A binder for this site has to solve two problems at once. The middle of the surface is greasy and partly aromatic, so it rewards side chains that shed water and fill space. Around it lie positive and negative charges and exposed backbone, which reward well-placed polar partners. A side chain suited to one zone can be costly in the other.

The target is a DNA-binding response regulator from the Chryseobacterium group, possibly one domain of the full protein. The binder is a nanobody, which meets its target mainly through three loops, CDR1, CDR2 and CDR3.

Target sequence: MKVETFSKNTNQKPINISKREREIIKLYCEGNEVKKIASLLNISEFTVKSHLKNIYKKLGVRNARELSSYFENFS

Starting nanobody: QVQLVESGGGLVQAGGSLRLSCAASGYIDNIISIGWYRQAPGKERELVAGINLVLDRIYYADSVKGRFTISRDNAKNTVYLQMNSLKPEDTAVYYCAASLFNNPGLLYWGQGTQVTVSS

A model of the two together, with the target as the first chain:
């Protein structure tokens, strides 16, 4: 079955996920705590939390569980 | 918008190999994952292999484990499916499909490429 882009509405715009945000998504979804992510990336815990807040807003998710579920269907 | 173009299909004898390519263009930084699906006549389309480009996770269906290998070439924005030890049961149209950040529940499909494995 082929699926067109949202066929009736062409206003769909890409979500802009920065390189740093992708790094944080990966580490967070691997189960790392904020403190460990901050250490691995050599940034403050405050900065990691700020990135997570922005990620949540961009993806329309409310918490870590919803973030992980965002990527769980294989595709 | 993302576009996907498959290539590499064809006719091959049982036991042979083929490599499929899925070349992505457009908003490629918006891709979460690329999967290879196949559909044999009279059957439902099924996922056979996939790669999550954000989480660096790879999936294989049990029917192809050990025979098929998915890989990527980031410089060419291309995902490959190496199909070894092919069987007549692998005969199908093979599609690549992408999931995007802006709508992860919706797949964007390529046109498909025919793979035919003769006895």

Numbering is sequential along each chain, not an antibody scheme. On the target, Ile15, Ile17, Ile25, Leu59, Tyr70, Phe71 and Phe74 supply most of the hydrophobic surface, while Arg22, Lys26 and Glu72 supply charge. The starting nanobody is the first baseline, and each variant is compared with the best design so far. The structures and the binding effects described here are all computed, not measured, and may be mistaken.

## S33D + G50W

The variant carrying S33D in CDR1 and G50W in CDR2 ranks worse than the baseline, which is kept. Ser33 has no lasting contact with the target, and Gly50 only grazes target Phe74. The model finds no reliable placement for the variant, so the new contacts cannot be read. Possibly a negative charge and a bulky ring are poorly accommodated beside this hydrophobic edge, but the pair does not show which mutation matters more.

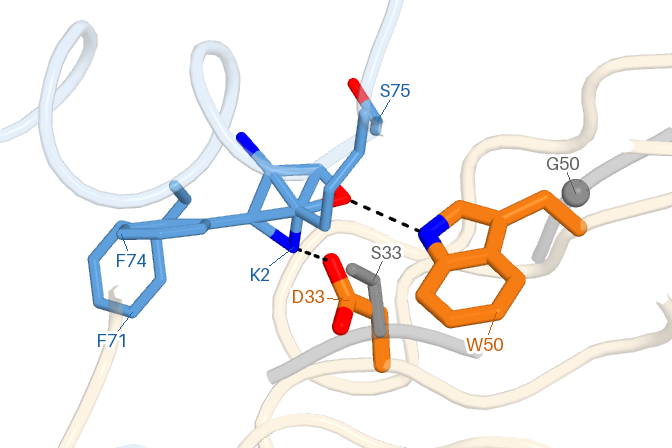
S33D + G50W near target residues Phe71 and Phe74, with the old side chains in gray, the new ones in orange and the target's residues in blue. In every panel, a dashed line is a polar contact in that particular model; the text goes by what most predictions agree on, which may be fewer bonds.

## L55D + D56Y

Two neighbors in CDR2 change here, L55D and D56Y, and the variant is far inferior by the score. The baseline stands. In it, binder Leu55 rests against target Cys29 and Phe71, while binder Asp56 forms a salt bridge with target Lys26. The variant has no dependable predicted pose. A likely reason is that the acid is moved off the lysine and into the hydrophobic contact, although the two effects cannot be separated.

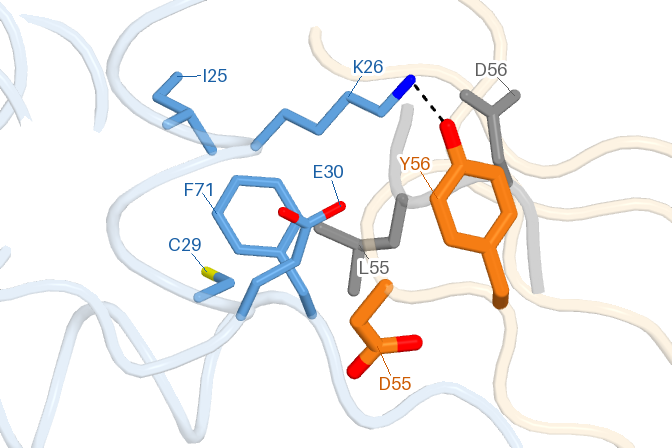
L55D + D56Y beside target residues Lys26, Cys29 and Phe71.

## L55D + Y108L

With L55D in CDR2 and Y108L in CDR3, the variant ranks far worse than the baseline, which is unchanged. Leu55 again gives up its place against target Cys29 and Phe71, and Tyr108 its contact with target Thr5. No trustworthy pose emerges. Aspartate is charged and leucine is not, so a poor match to the greasy surface is a reasonable inference, but Y108L may also contribute.

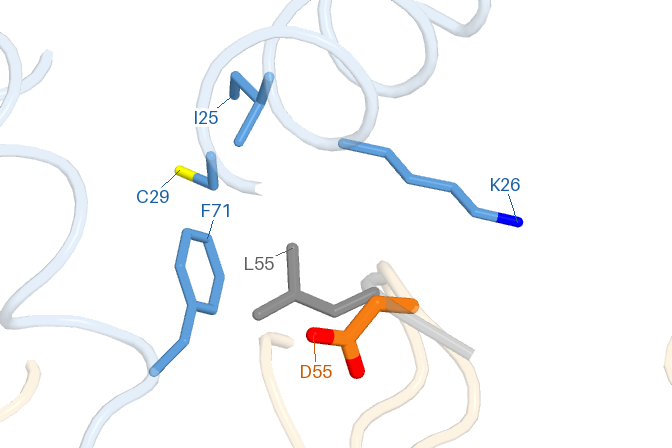
The L55D mutation beside target residues Ile25, Lys26, Cys29 and Phe71.

## F101L + G105S

Both mutations, F101L and G105S, fall in CDR3, and together they rank far better than the baseline. The variant becomes the new baseline. Phe101 touches target Ile15, Ile17, Leu59 and Phe71, and its backbone hydrogen-bonds to target Tyr70. Leu101 keeps all of this except the Leu59 contact. Residue 105 has no steady contact before or after. Elsewhere, binder Arg57 gains a salt bridge with target Glu72, which may help, but the contacts do not fully account for so large a gain, nor do they divide the credit.

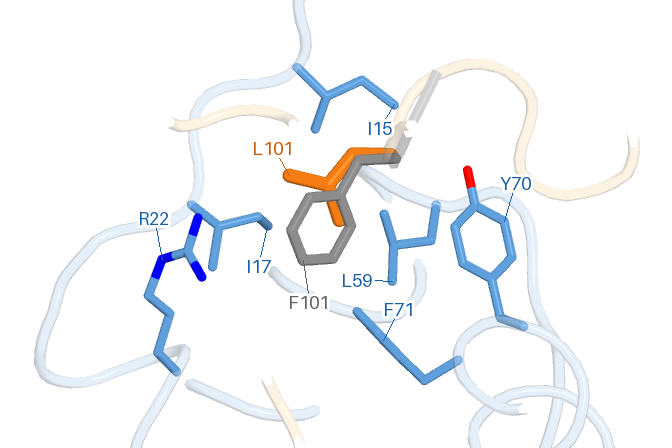
The F101L mutation facing target residues Ile15, Ile17, Leu59, Tyr70 and Phe71.

## L55R

Changing only CDR2 residue 55, L55R is far inferior to the baseline by the score and is not carried forward. Leu55 sits against target Cys29 and Phe71. Arg55 instead hydrogen-bonds to target Ser68 and to the backbone of Cys29, Ser68 and Phe71. The binder shifts, and several contacts disappear, among them the salt bridge between binder Arg57 and target Glu72. The new polar contacts apparently do not repay the loss of a hydrophobic side chain at this spot.

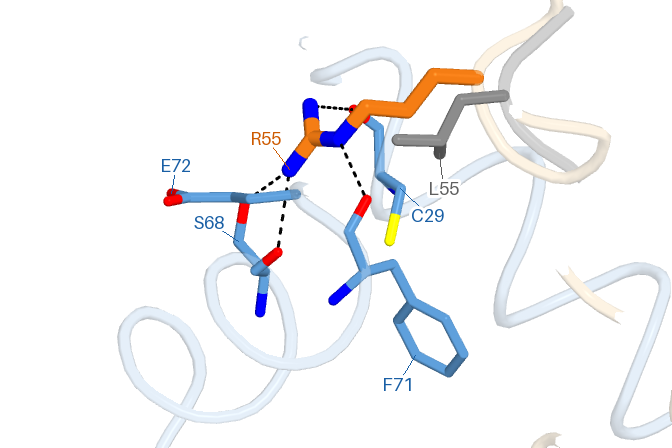
The L55R mutation near target residues Cys29, Ser68, Phe71 and Glu72, with the old binder laid onto the new pose.

## V54F

The single CDR2 mutation V54F ranks better than the baseline and replaces it. Val54 reaches only target Phe71, whereas Phe54 also covers Ile25 and Arg22. Nearby, the backbone of binder Leu53 gains a hydrogen bond to target Arg22, and the side chain of binder Asn102 gains one to the backbone of target Gln12. Binder Leu101 loses its contact with target Ile17. The simplest inference is that a larger, aromatic side chain buries more of the hydrophobic surface here.

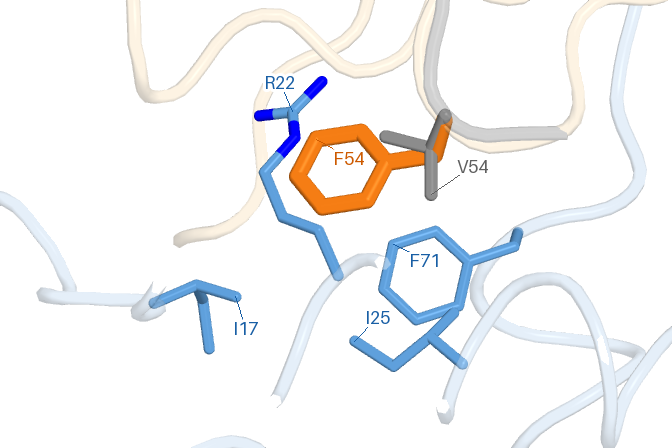
The V54F mutation among target residues Arg22, Ile25 and Phe71.

## I58T

I58T, also in CDR2, ranks level with the baseline, which is retained. Neither isoleucine nor threonine has a steady contact with the target at this position, which probably explains why the exchange matters so little. The one recorded difference lies elsewhere: binder Asn102 loses its hydrogen bond to the backbone of target Gln12.

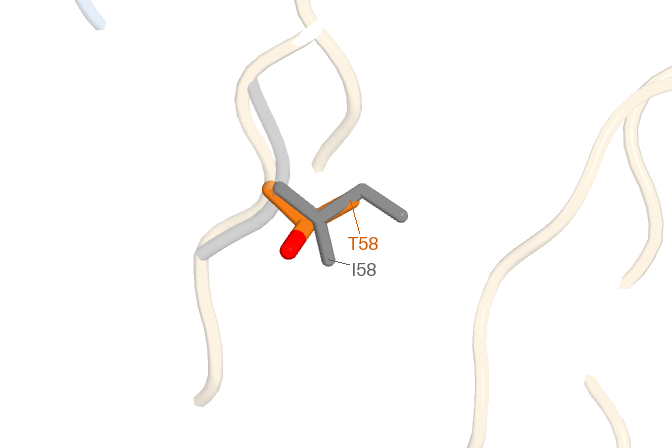
The I58T mutation, with no target residue close enough to be drawn.

## N30W + I51F + L101Y

This variant places an aromatic residue in each CDR, through N30W, I51F and L101Y, and it ranks far worse than the baseline, which remains in place. Asn30 touches target Pro14 and Ile15 and hydrogen-bonds to the backbone of Ile15. Ile51 only brushes target Phe74. Leu101 covers target Ile15 and Phe71. The model offers no reliable pose for the replacements. Three larger side chains may simply be too much bulk for a closely fitted interface, but none can be singled out.

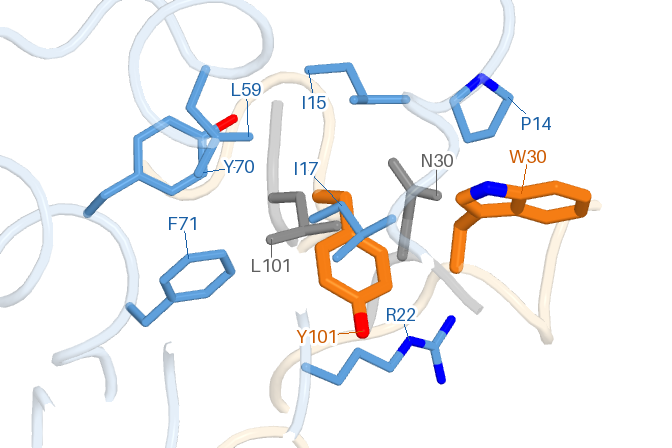
N30W and L101Y near target residues Pro14, Ile15, Tyr70 and Phe71.

## I32T

By the score, the CDR1 mutation I32T is far inferior, and the baseline holds. Ile32 lies against target Tyr70 and Phe71, while Thr32 keeps only Phe71. Also gone are the salt bridge between binder Arg57 and target Glu72 and the hydrogen bonds that binder Leu53 and Asn102 make to the target. Threonine is smaller in its hydrophobic part and more polar, so weaker cover over Tyr70 is a plausible cause.

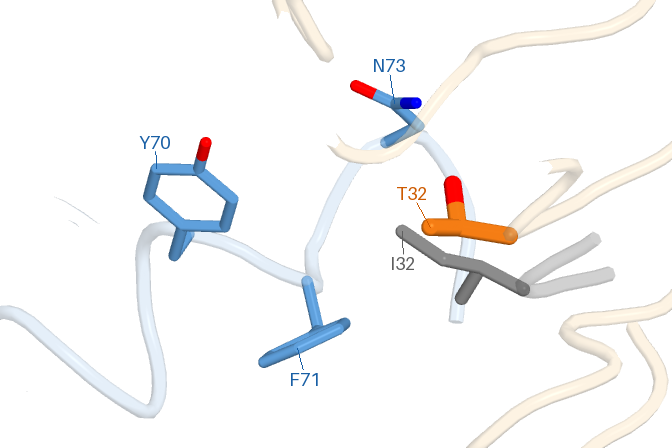
The I32T mutation beside target residues Tyr70, Phe71 and Asn73.

## I32L

At the same position, I32L ranks far worse than the baseline, and Ile32 stays. Leucine is as greasy as isoleucine and has the same number of atoms, yet Leu32 also touches target Phe71 without Tyr70. Hydrophobicity alone is therefore not enough; the branching of the side chain seems to matter. The loss of one contact is still a thin explanation for so large a drop.

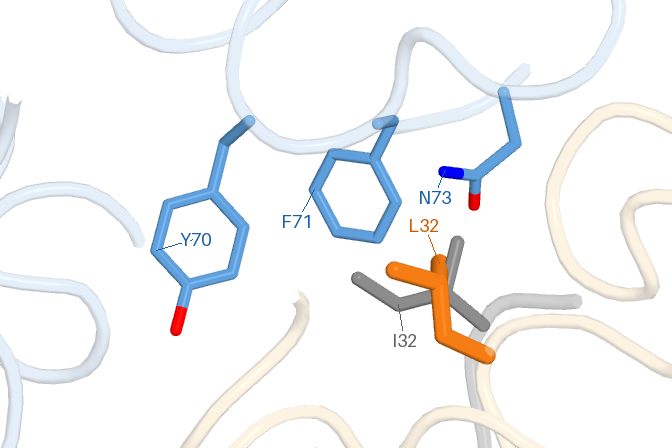
The I32L mutation beside target residues Tyr70, Phe71 and Asn73.

## D29Q + F54Q

Glutamine enters CDR1 through D29Q and CDR2 through F54Q, and the variant is far inferior by the score. The baseline keeps both original residues. Asp29 barely meets target Arg22; Gln29 forms a backbone hydrogen bond to it. Phe54 covers target Arg22, Ile25 and Phe71, whereas Gln54 hydrogen-bonds to Arg22 and touches only Phe71. Trading an aromatic ring for a polar amide probably leaves the hydrophobic surface less well covered, though D29Q could share the blame.

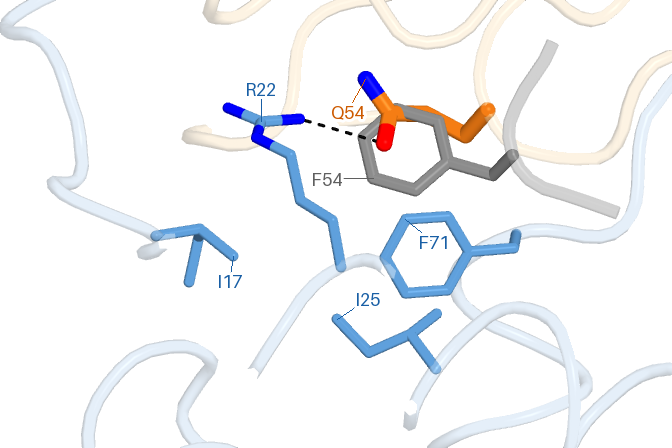
The F54Q mutation among target residues Arg22, Ile25 and Phe71.

## L53F + D56P + L101A

Combining L53F and D56P in CDR2 with L101A in CDR3 gives a variant that ranks far worse, so the baseline is unchanged. Leu53 loses its backbone hydrogen bond to target Arg22, and Asp56 its salt bridge with target Lys26. Ala101 keeps the backbone hydrogen bond to target Tyr70 but no longer covers Ile15 or Phe71. The binder also shifts. Proline has no charge to offer Lys26, and alanine is small, so both polar and hydrophobic losses may contribute; their shares are unknown.

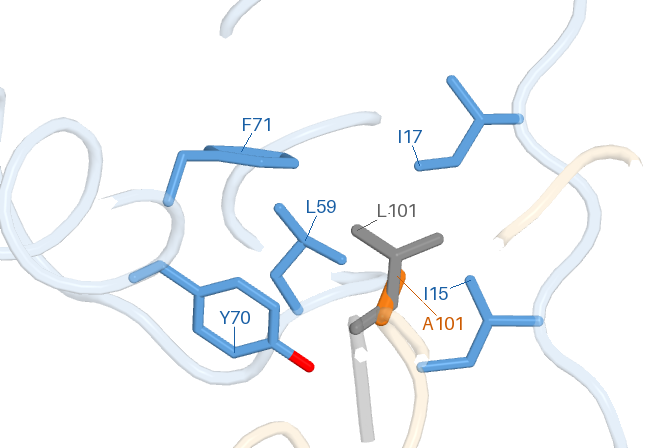
The L101A mutation facing target residues Ile15, Ile17, Leu59, Tyr70 and Phe71.

## Y27F + I58T + N102Q

Y27F in CDR1, I58T in CDR2 and N102Q in CDR3 together rank better than the baseline, and all three are carried forward. Tyr27 touches target Pro14; Phe27 also reaches Gln12 and Lys13. Asn102 contacts target Gln12 and hydrogen-bonds to its backbone, while Gln102 touches Gln12 and Ile15 and hydrogen-bonds to the backbone of Lys13. Residue 58 still makes no steady contact, and I58T alone had no clear effect. The longer amide of Gln102 may reach the loop better, but its share cannot be told from that of Phe27.

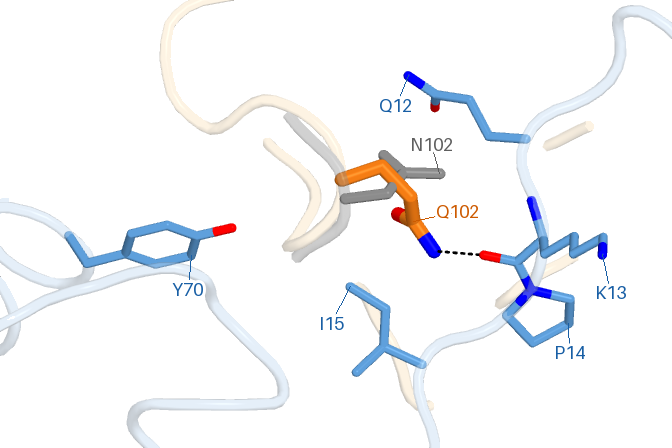
The N102Q mutation near target residues Gln12, Lys13, Pro14 and Ile15.

## Y59R + L101Q

Y59R in CDR2 and L101Q in CDR3 make a variant that is far inferior to the baseline by the score, and neither is kept. Tyr59 rests against target Phe74, and Leu101 against target Ile15 and Phe71. The variant has no pose firm enough to interpret. Both mutations put polar groups where the binder had met hydrophobic surface, a likely but undivided cause.

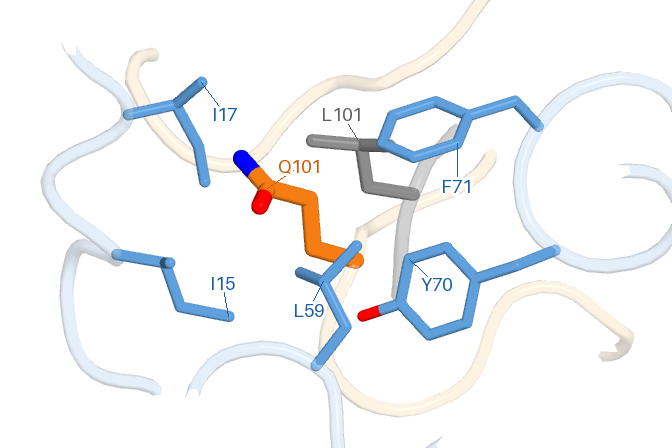
The L101Q mutation facing target residues Ile15, Ile17, Leu59, Tyr70 and Phe71.

## F27N + S33N + L55D

Mutated at F27N and S33N in CDR1 and L55D in CDR2, this variant ranks far worse, and the baseline stands. Phe27 covers target Gln12, Lys13 and Pro14. Ser33 hydrogen-bonds to target Asn73 and touches Phe74. Leu55 lies on target Cys29 and Phe71. No credible pose replaces these contacts. Loss of hydrophobic cover at residues 27 and 55 is a fair inference, with no way to weigh the three mutations separately.

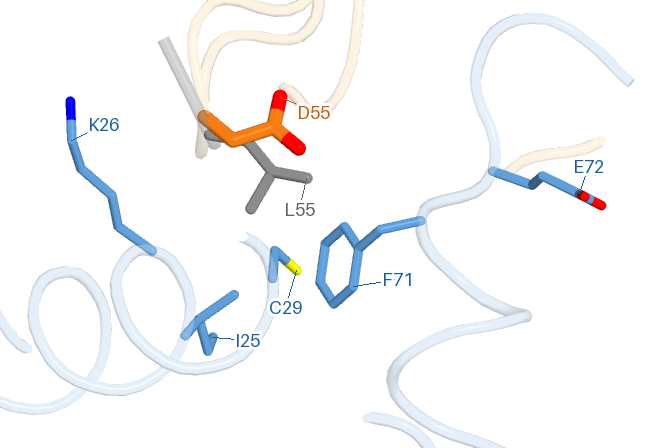
The L55D mutation near target residues Lys26, Cys29, Phe71 and Glu72.

## L101F

L101F, alone in CDR3, ranks far worse than the baseline, and Leu101 is retained. Phe101 contacts more of the target, touching Ile17, Leu59, Tyr70 and Phe71 and keeping the backbone hydrogen bond to Tyr70, but it no longer touches Ile15. In CDR2, binder Leu55 loses target Phe71, and binder Asp56 no longer lies against target Lys26. The bulkier ring may disturb its neighbors, so that added contact at one residue is paid for at others.

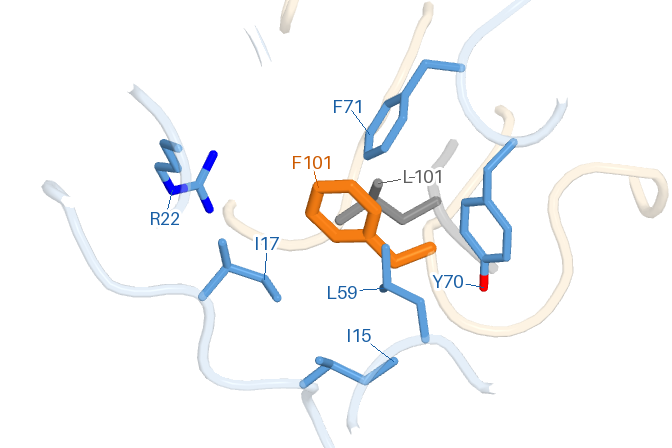
The L101F mutation facing target residues Ile15, Ile17, Leu59, Tyr70 and Phe71.

## The best design and what this target wants

The overall best is the Y27F + I58T + N102Q variant, which also carries F101L, G105S and V54F from earlier. It ranks far better than the starting nanobody, and its predicted interface is confident.

Best design: QVQLVESGGGLVQAGGSLRLSCAASGFIDNIISIGWYRQAPGKERELVAGINLFLDRTYYADSVKGRFTISRDNAKNTVYLQMNSLKPEDTAVYYCAASLLQNPSLLYWGQGTQVTVSS

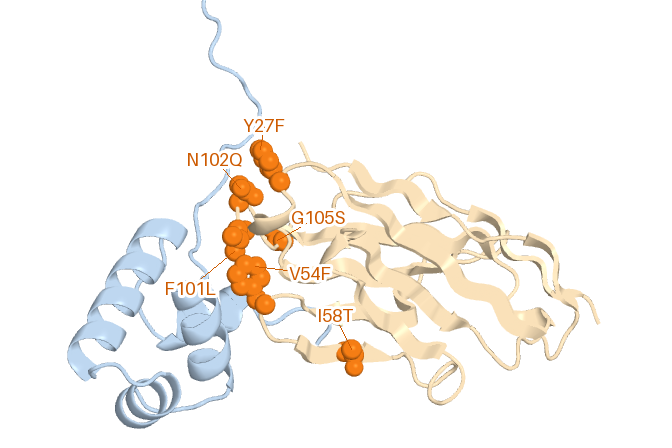
The whole final complex, with the target in pale blue, the binder in pale orange and the side chains that differ from the start as orange spheres.

The predictions favor a compact hydrophobic core on the binder. Position 32 wants isoleucine: threonine and even leucine, each tested alone, rank far worse. Position 55 favors leucine against target Cys29 and Phe71; arginine alone is far inferior, and aspartate appears only in losing combinations. Position 54 favors phenylalanine over valine, spread across target Arg22, Ile25 and Phe71. Position 101 favors leucine over phenylalanine in the later background. Tyrosine, alanine and glutamine there also sit in losing variants, but always with other mutations.

Around this core, polar groups appear to need specific partners. Asp56 faces target Lys26, and both variants that remove this acid rank far worse, though never through that mutation alone. Arg57 pairs with target Glu72 but is never mutated. Phe27 and Gln102 suit the target's Gln12 to Ile15 loop as part of a winning set, not as proven individual gains. Tyr59 against target Phe74 looks worth keeping, on evidence shared with another mutation. Position 58 tolerates threonine.

What the predictions advise against is charge at position 55, a change of shape at position 32, and extra bulk at position 101. More contacts at a single residue do not guarantee a better design: Arg55 and Phe101 both gain some, and both rank far worse.